Engineer: The target is a MarR family transcriptional regulator from Thioalkalivibrio, possibly just one domain of it. Its sequence is MPEATTQPEPLKTLPEETRLQALRLLAENPELTQRELADELGISLGATNYVLRALIDQGWVKAENFRKSHRKRAYLYLLTPAGLAEKLRVTRAFLALKQAKYRAIEQEIETLRRELREETGA

The starting binder is an antibody Fv, numbered sequentially along each chain: VH: QVQLVQSGAEVKKPGASVKVSCKASGYTFTSHKISWVRQAPGQGLEWMGWITVKIVITNYAQKLQGRVTMTTDTSTSTAYMELRSLRSDDTAVYYCARNDLKLGYAFDLWGRGTLVTVSS VL: DIQMTQSPSSVSASVGDRVTITCRASQGDDDRFAWYQQKPGKAPKLLIYAASSLQSGVPSRFSGSGSGTDFTLTISSLQPEDFATYYCQQKYNHLYTFGGGTKVEIK

Where is the site?

Analyst: It covers helical and loop residues between target Gln21 and Ser44, including the acidic Glu28, Glu36, Asp39 and Glu40 and the hydrophobic Leu25, Leu32 and Leu41. Every structure and binding change here is a model's prediction, not a lab measurement. Each round is compared with the parent, the best design so far.

Engineer: Does changing heavy-chain Lys33 to Arg make a stronger or weaker candidate?

Analyst: Weaker, the prediction suggests. Lys33, in CDR-H1, hydrogen-bonds to the backbone of target Asp39 and lies against Glu40. With Arg, no reliable pose emerges. The charge is unchanged, so the bulkier tip may be the problem.

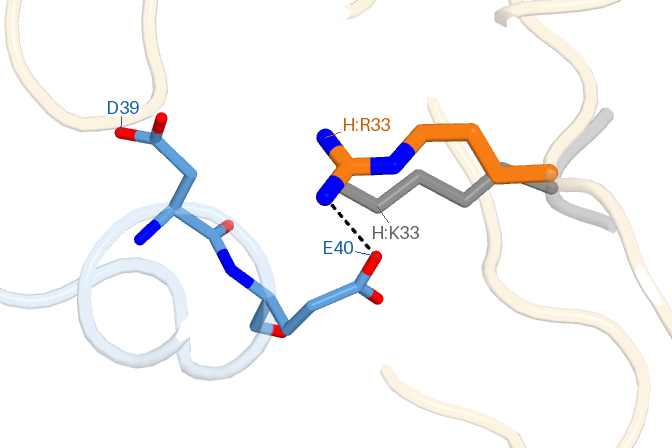
Heavy-chain Lys33 (gray) to Arg (orange), with target Asp39 and Glu40 (blue). The close-ups each come from a single predicted structure, whose polar contacts are dashed; a bond that most other predictions lack is treated as absent in the text.

Engineer: Is heavy-chain Ile57 to Pro a gain or a loss?

Analyst: A large predicted loss. Ile57, in CDR-H2, rests on target Gln21 and Leu41, while the Pro variant cannot be placed with confidence. Proline restricts the backbone and could distort the loop.

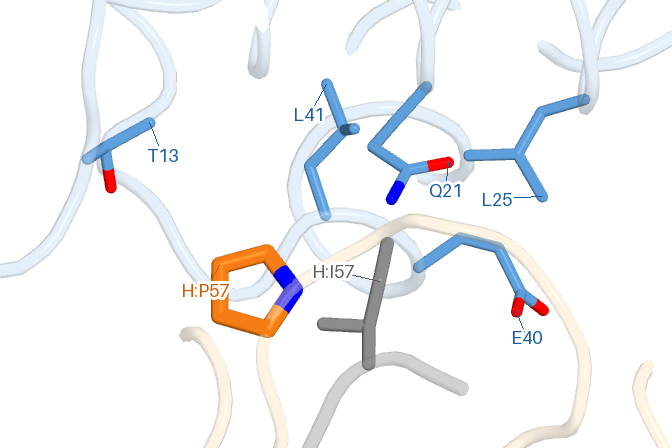
Heavy-chain Ile57 to Pro, overlaid on the parent's pose, near target Gln21 and Leu41.

Engineer: Does heavy-chain Ile57 to Val make a better binder?

Analyst: Yes, as modelled, and it becomes the parent. Val only grazes target Glu40 and Leu41, but other heavy-chain residues gain contacts. Ser31 hydrogen-bonds to target Glu28, Thr52 bonds to the Glu40 backbone, and Ile55 reaches Leu41. The smaller side chain may let the loop settle closer.

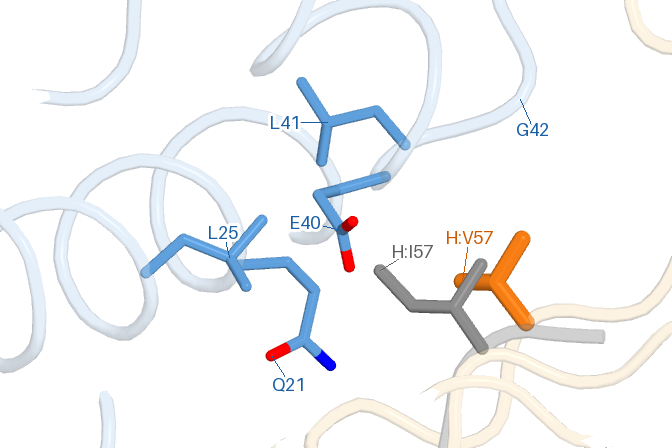
Heavy-chain Ile57 to Val, near target Gln21, Glu40 and Leu41.

Engineer: Is binding worse or better with heavy-chain Leu101 to Tyr?

Analyst: Predicted to be better, so Tyr is carried forward. In the parent, this CDR-H3 leucine touches only target Glu36. Tyr also covers Asn29, Glu31 and Leu32, hydrogen-bonding to the first two. That reach apparently outweighs losing the bond from heavy-chain Ser31 to target Glu28.

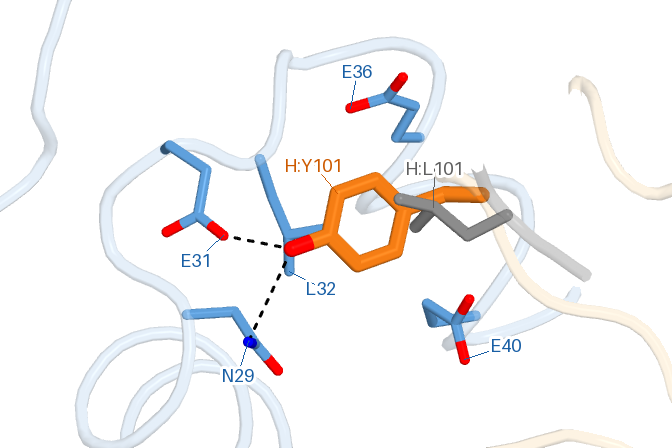
Heavy-chain Leu101 to Tyr, with target Asn29, Glu31, Leu32 and Glu36.

Engineer: How does the heavy-chain Trp50 to Tyr variant compare with the parent?

Analyst: It is expected to bind more weakly. Trp50, in CDR-H2, lies against target Gly42, whereas Tyr merely brushes Asp39. Heavy-chain Val57 picks up target Leu41, but heavy-chain Thr52 loses its packing on Glu40. The broader ring probably covers the exposed backbone at glycine better.

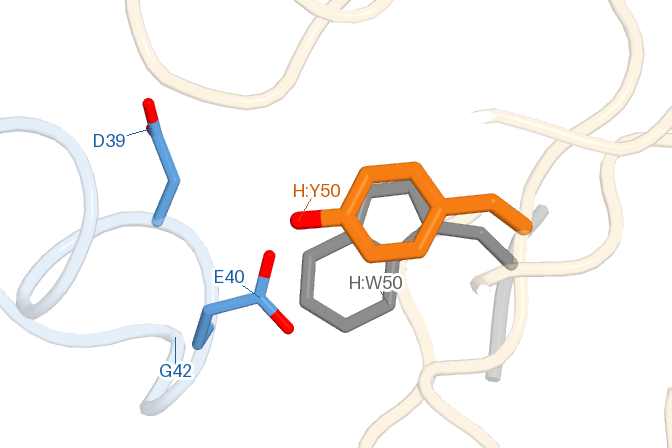
Heavy-chain Trp50 to Tyr, with target Asp39, Glu40 and Gly42.

Engineer: Is the heavy-chain Tyr105 to Ile variant a stronger or weaker candidate?

Analyst: Far weaker, by prediction. Tyr105, in CDR-H3, sits against target Asp39 and Glu40 and hydrogen-bonds to Glu40 and the Glu36 backbone. Ile has neither ring nor hydroxyl, and yields no dependable pose.

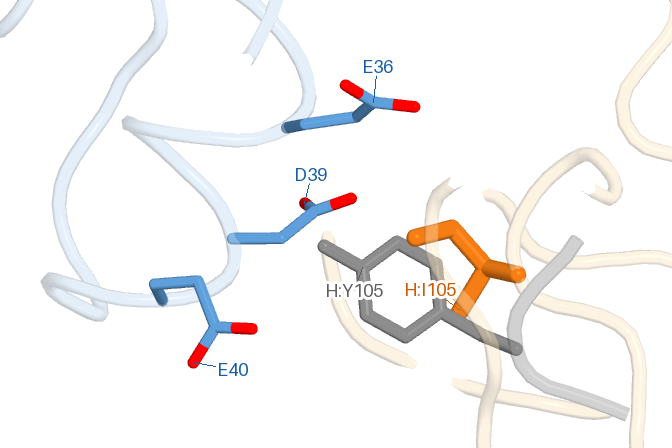
Heavy-chain Tyr105 to Ile, with target Glu36, Asp39 and Glu40.

Engineer: Gain or loss for heavy-chain Val57 to Asn?

Analyst: A computed loss. Val skims target Glu40, Leu41 and Gly42. Asn adds a hydrogen bond to the Leu41 backbone, but heavy-chain Thr52 stops packing on target Glu40. The new bond may not repay that loss and the cost of stripping water from an amide.

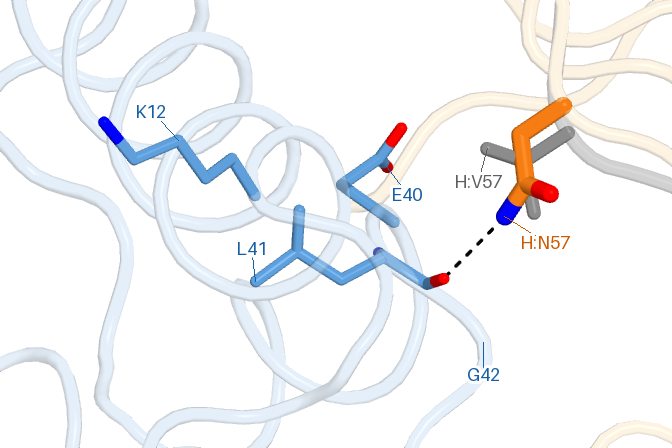
Heavy-chain Val57 to Asn, near target Glu40, Leu41 and Gly42.

Engineer: Does heavy-chain Tyr101 to Arg improve the binder?

Analyst: The model says yes, making this the new parent. Arg gives up Tyr's bonds to target Asn29 and Glu31, keeps the packing on Leu32 and Glu36, and forms a salt bridge with Glu36. Heavy-chain Ile55 gains contact with target Arg24, while light-chain His94 leaves Asp39. A long, positive side chain seems to suit this acidic patch.

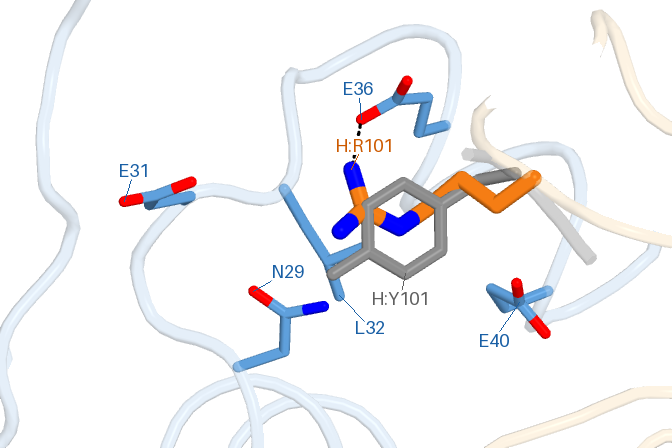
Heavy-chain Tyr101 to Arg, with target Asn29, Glu31, Leu32 and Glu36.

Engineer: Is binding worse or better with heavy-chain Lys54 to Glu?

Analyst: Worse, as predicted. Both residues at this CDR-H2 position touch target Leu25 and bond through their backbone to Arg24. Lys also lies along target Glu28, whereas Glu brings a negative charge near it, which likely repels.

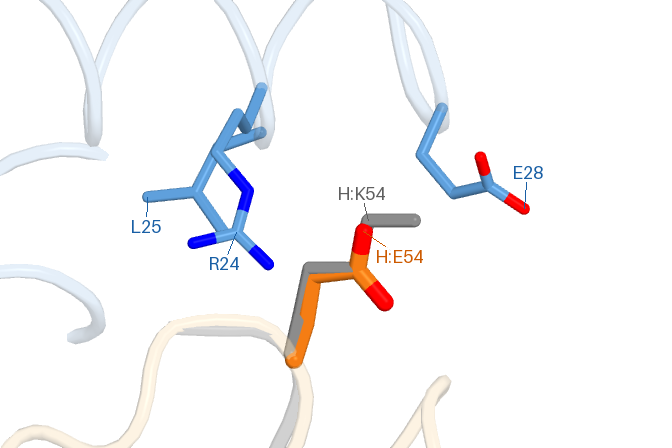
Heavy-chain Lys54 to Glu, with target Arg24, Leu25 and Glu28.

Engineer: Describe how the heavy-chain Ile55 to Met variant binds relative to the parent.

Analyst: Much more weakly, in the model. Ile55, in CDR-H2, nestles among target Gln21, Arg24, Leu25 and Leu41. Met gains a backbone bond to Gln21 but loses Leu41. Heavy-chain Thr52 also loses its hold on target Glu40, and heavy-chain Lys54 its bond to Arg24. The longer, unbranched side chain may displace the loop.

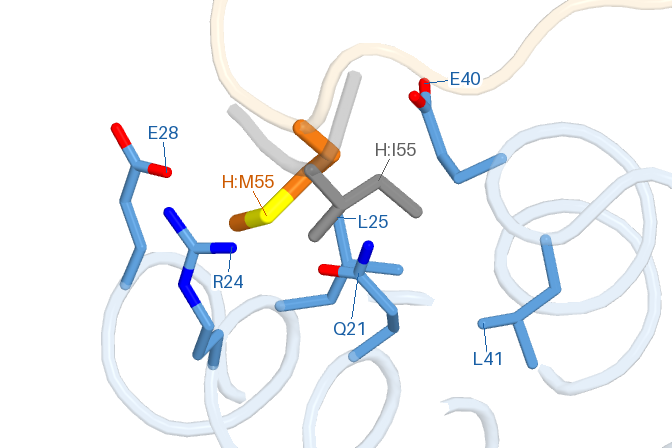
Heavy-chain Ile55 to Met, with target Gln21, Arg24, Leu25 and Leu41.

Engineer: Does heavy-chain Thr30 to Val give a stronger or weaker candidate?

Analyst: Neither; the predictions are about equivalent, so the parent stays. Thr30, in CDR-H1, hardly reaches target Glu28, and Val makes no lasting contact. Light-chain His94 picks up target Ala38, to no evident benefit.

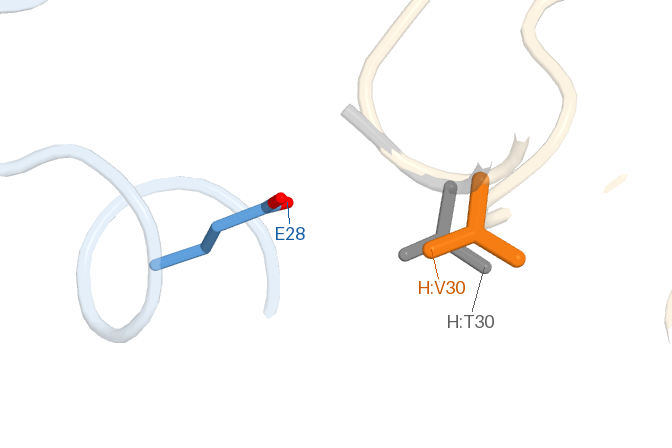
Heavy-chain Thr30 to Val, near target Glu28.

Engineer: Is heavy-chain Ile55 to Val a gain or a loss?

Analyst: Computationally a wash, and Ile stays. Like Met, Val keeps target Gln21, Arg24 and Leu25, loses Leu41 and gains the backbone bond to Gln21. Its neighbours keep their contacts, however, which suggests that a compact, branched shape matters more than touching Leu41.

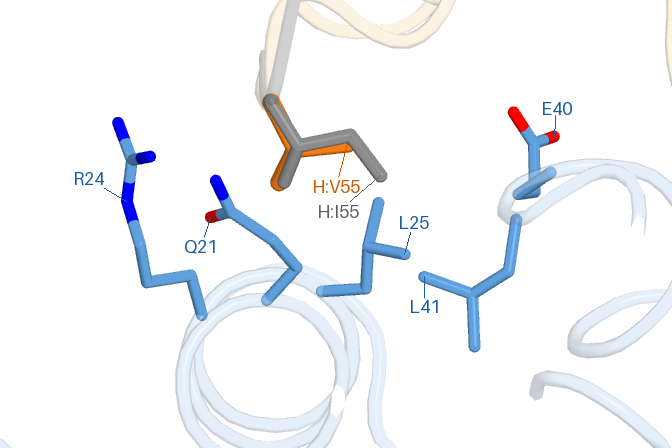
Heavy-chain Ile55 to Val, with target Gln21, Arg24, Leu25 and Leu41.

Engineer: Does heavy-chain Arg101 to Gly make a better binder?

Analyst: No, a far worse one in the prediction, with no convincing pose. Gly removes the side chain that covers target Leu32 and pairs with Glu36, and it may also loosen CDR-H3.

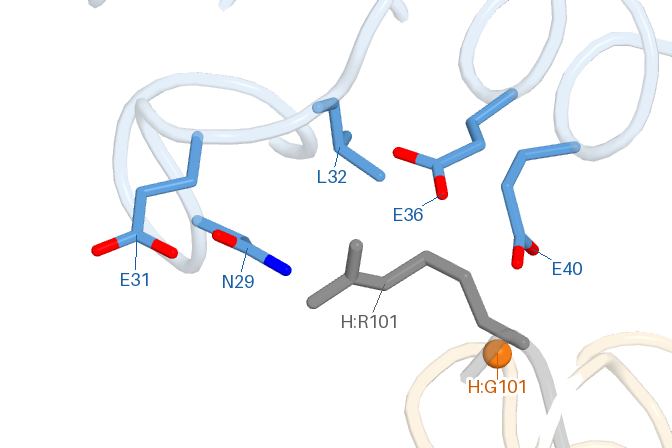
Heavy-chain Arg101 to Gly, near target Leu32 and Glu36.

Engineer: Is binding worse or better with heavy-chain Lys54 to Leu plus Val56 to Gly?

Analyst: Predicted to be better, and both substitutions are kept. Leu preserves Lys's backbone bond to target Arg24 and its packing on Leu25 and Glu28. Neither Val nor Gly at position 56 steadily touches the target, so the contacts don't explain the gain. Leu may suit target Leu25, or Gly may ease the CDR-H2 turn, but neither can be credited alone.

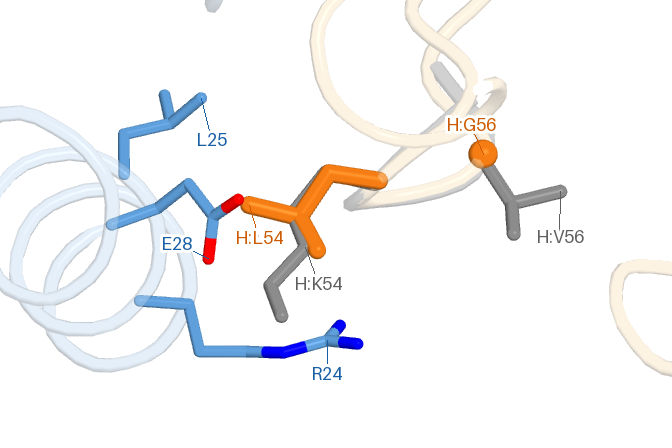
Heavy-chain Lys54 to Leu and Val56 to Gly, with target Arg24, Leu25 and Glu28.

Engineer: How does heavy-chain Arg101 to Leu, together with Tyr105 to Trp, compare with the parent?

Analyst: It is expected to bind far more weakly, and its pose is uncertain. Leu cannot make Arg's salt bridge to target Glu36, and Trp lacks Tyr's hydroxyl and may crowd Asp39 and Glu40. Earlier designs dock with Leu101, which casts suspicion on Trp, but this round doesn't separate them.

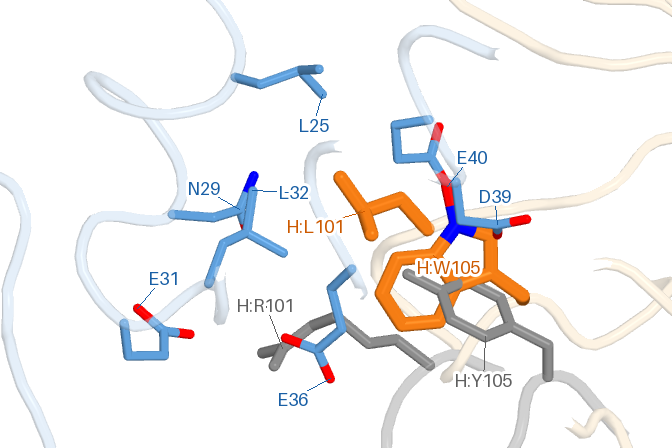
Heavy-chain Arg101 to Leu and Tyr105 to Trp, with target Leu32, Glu36, Asp39 and Glu40.

Engineer: Is the heavy-chain Tyr105 to Phe variant a stronger or weaker candidate?

Analyst: Much weaker, the model suggests. Phe still lies against target Glu36, Asp39 and Glu40, but the hydrogen bonds to Glu40 and the Glu36 backbone disappear. Only the hydroxyl differs, so those bonds appear central.

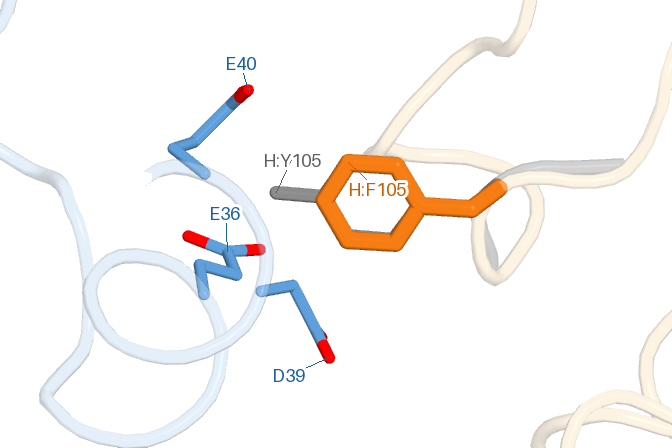
Heavy-chain Tyr105 to Phe, with target Glu36, Asp39 and Glu40.

Engineer: Which design comes out best overall?

Analyst: The one with heavy-chain Leu54, Gly56, Val57 and Arg101. It is predicted to bind far better than the start, though confidence in its interface is only moderate. Its sequence is VH: QVQLVQSGAEVKKPGASVKVSCKASGYTFTSHKISWVRQAPGQGLEWMGWITVLIGVTNYAQKLQGRVTMTTDTSTSTAYMELRSLRSDDTAVYYCARNDRKLGYAFDLWGRGTLVTVSS VL: DIQMTQSPSSVSASVGDRVTITCRASQGDDDRFAWYQQKPGKAPKLLIYAASSLQSGVPSRFSGSGSGTDFTLTISSLQPEDFATYYCQQKYNHLYTFGGGTKVEIK

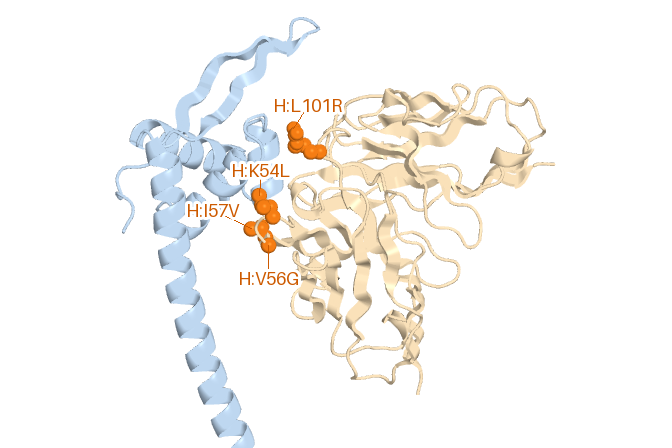
The final complex, with the target pale blue, the binder pale orange and the changed side chains as orange spheres.

Engineer: What does this target want from a binder?

Analyst: The predictions favor positive charges and hydrogen-bond donors facing target Glu36, Asp39 and Glu40. On the heavy chain, that means Lys33, Tyr105 with its hydroxyl, and a long side chain at 101, where Arg does best.

In CDR-H2, they favor Trp50 over target Gly42, compact Ile or Val at 55 against Gln21, Arg24 and Leu25, and Leu54 paired with Gly56. A small Val at 57 appears to help heavy-chain Thr52 bond to the target Glu40 backbone.

In the final model, light-chain Arg32 and Lys91 form salt bridges with target Asp39, light-chain Asp29 and Asp31 pair with target Arg35, and light-chain His94 meets target Gly42 and Ile43. No substitution tests these positions.

On the heavy chain, the predictions argue against Arg at 33, Tyr at 50, a negative charge at 54, Met at 55, Pro or Asn at 57, Gly at 101, and giving up the tyrosine at 105.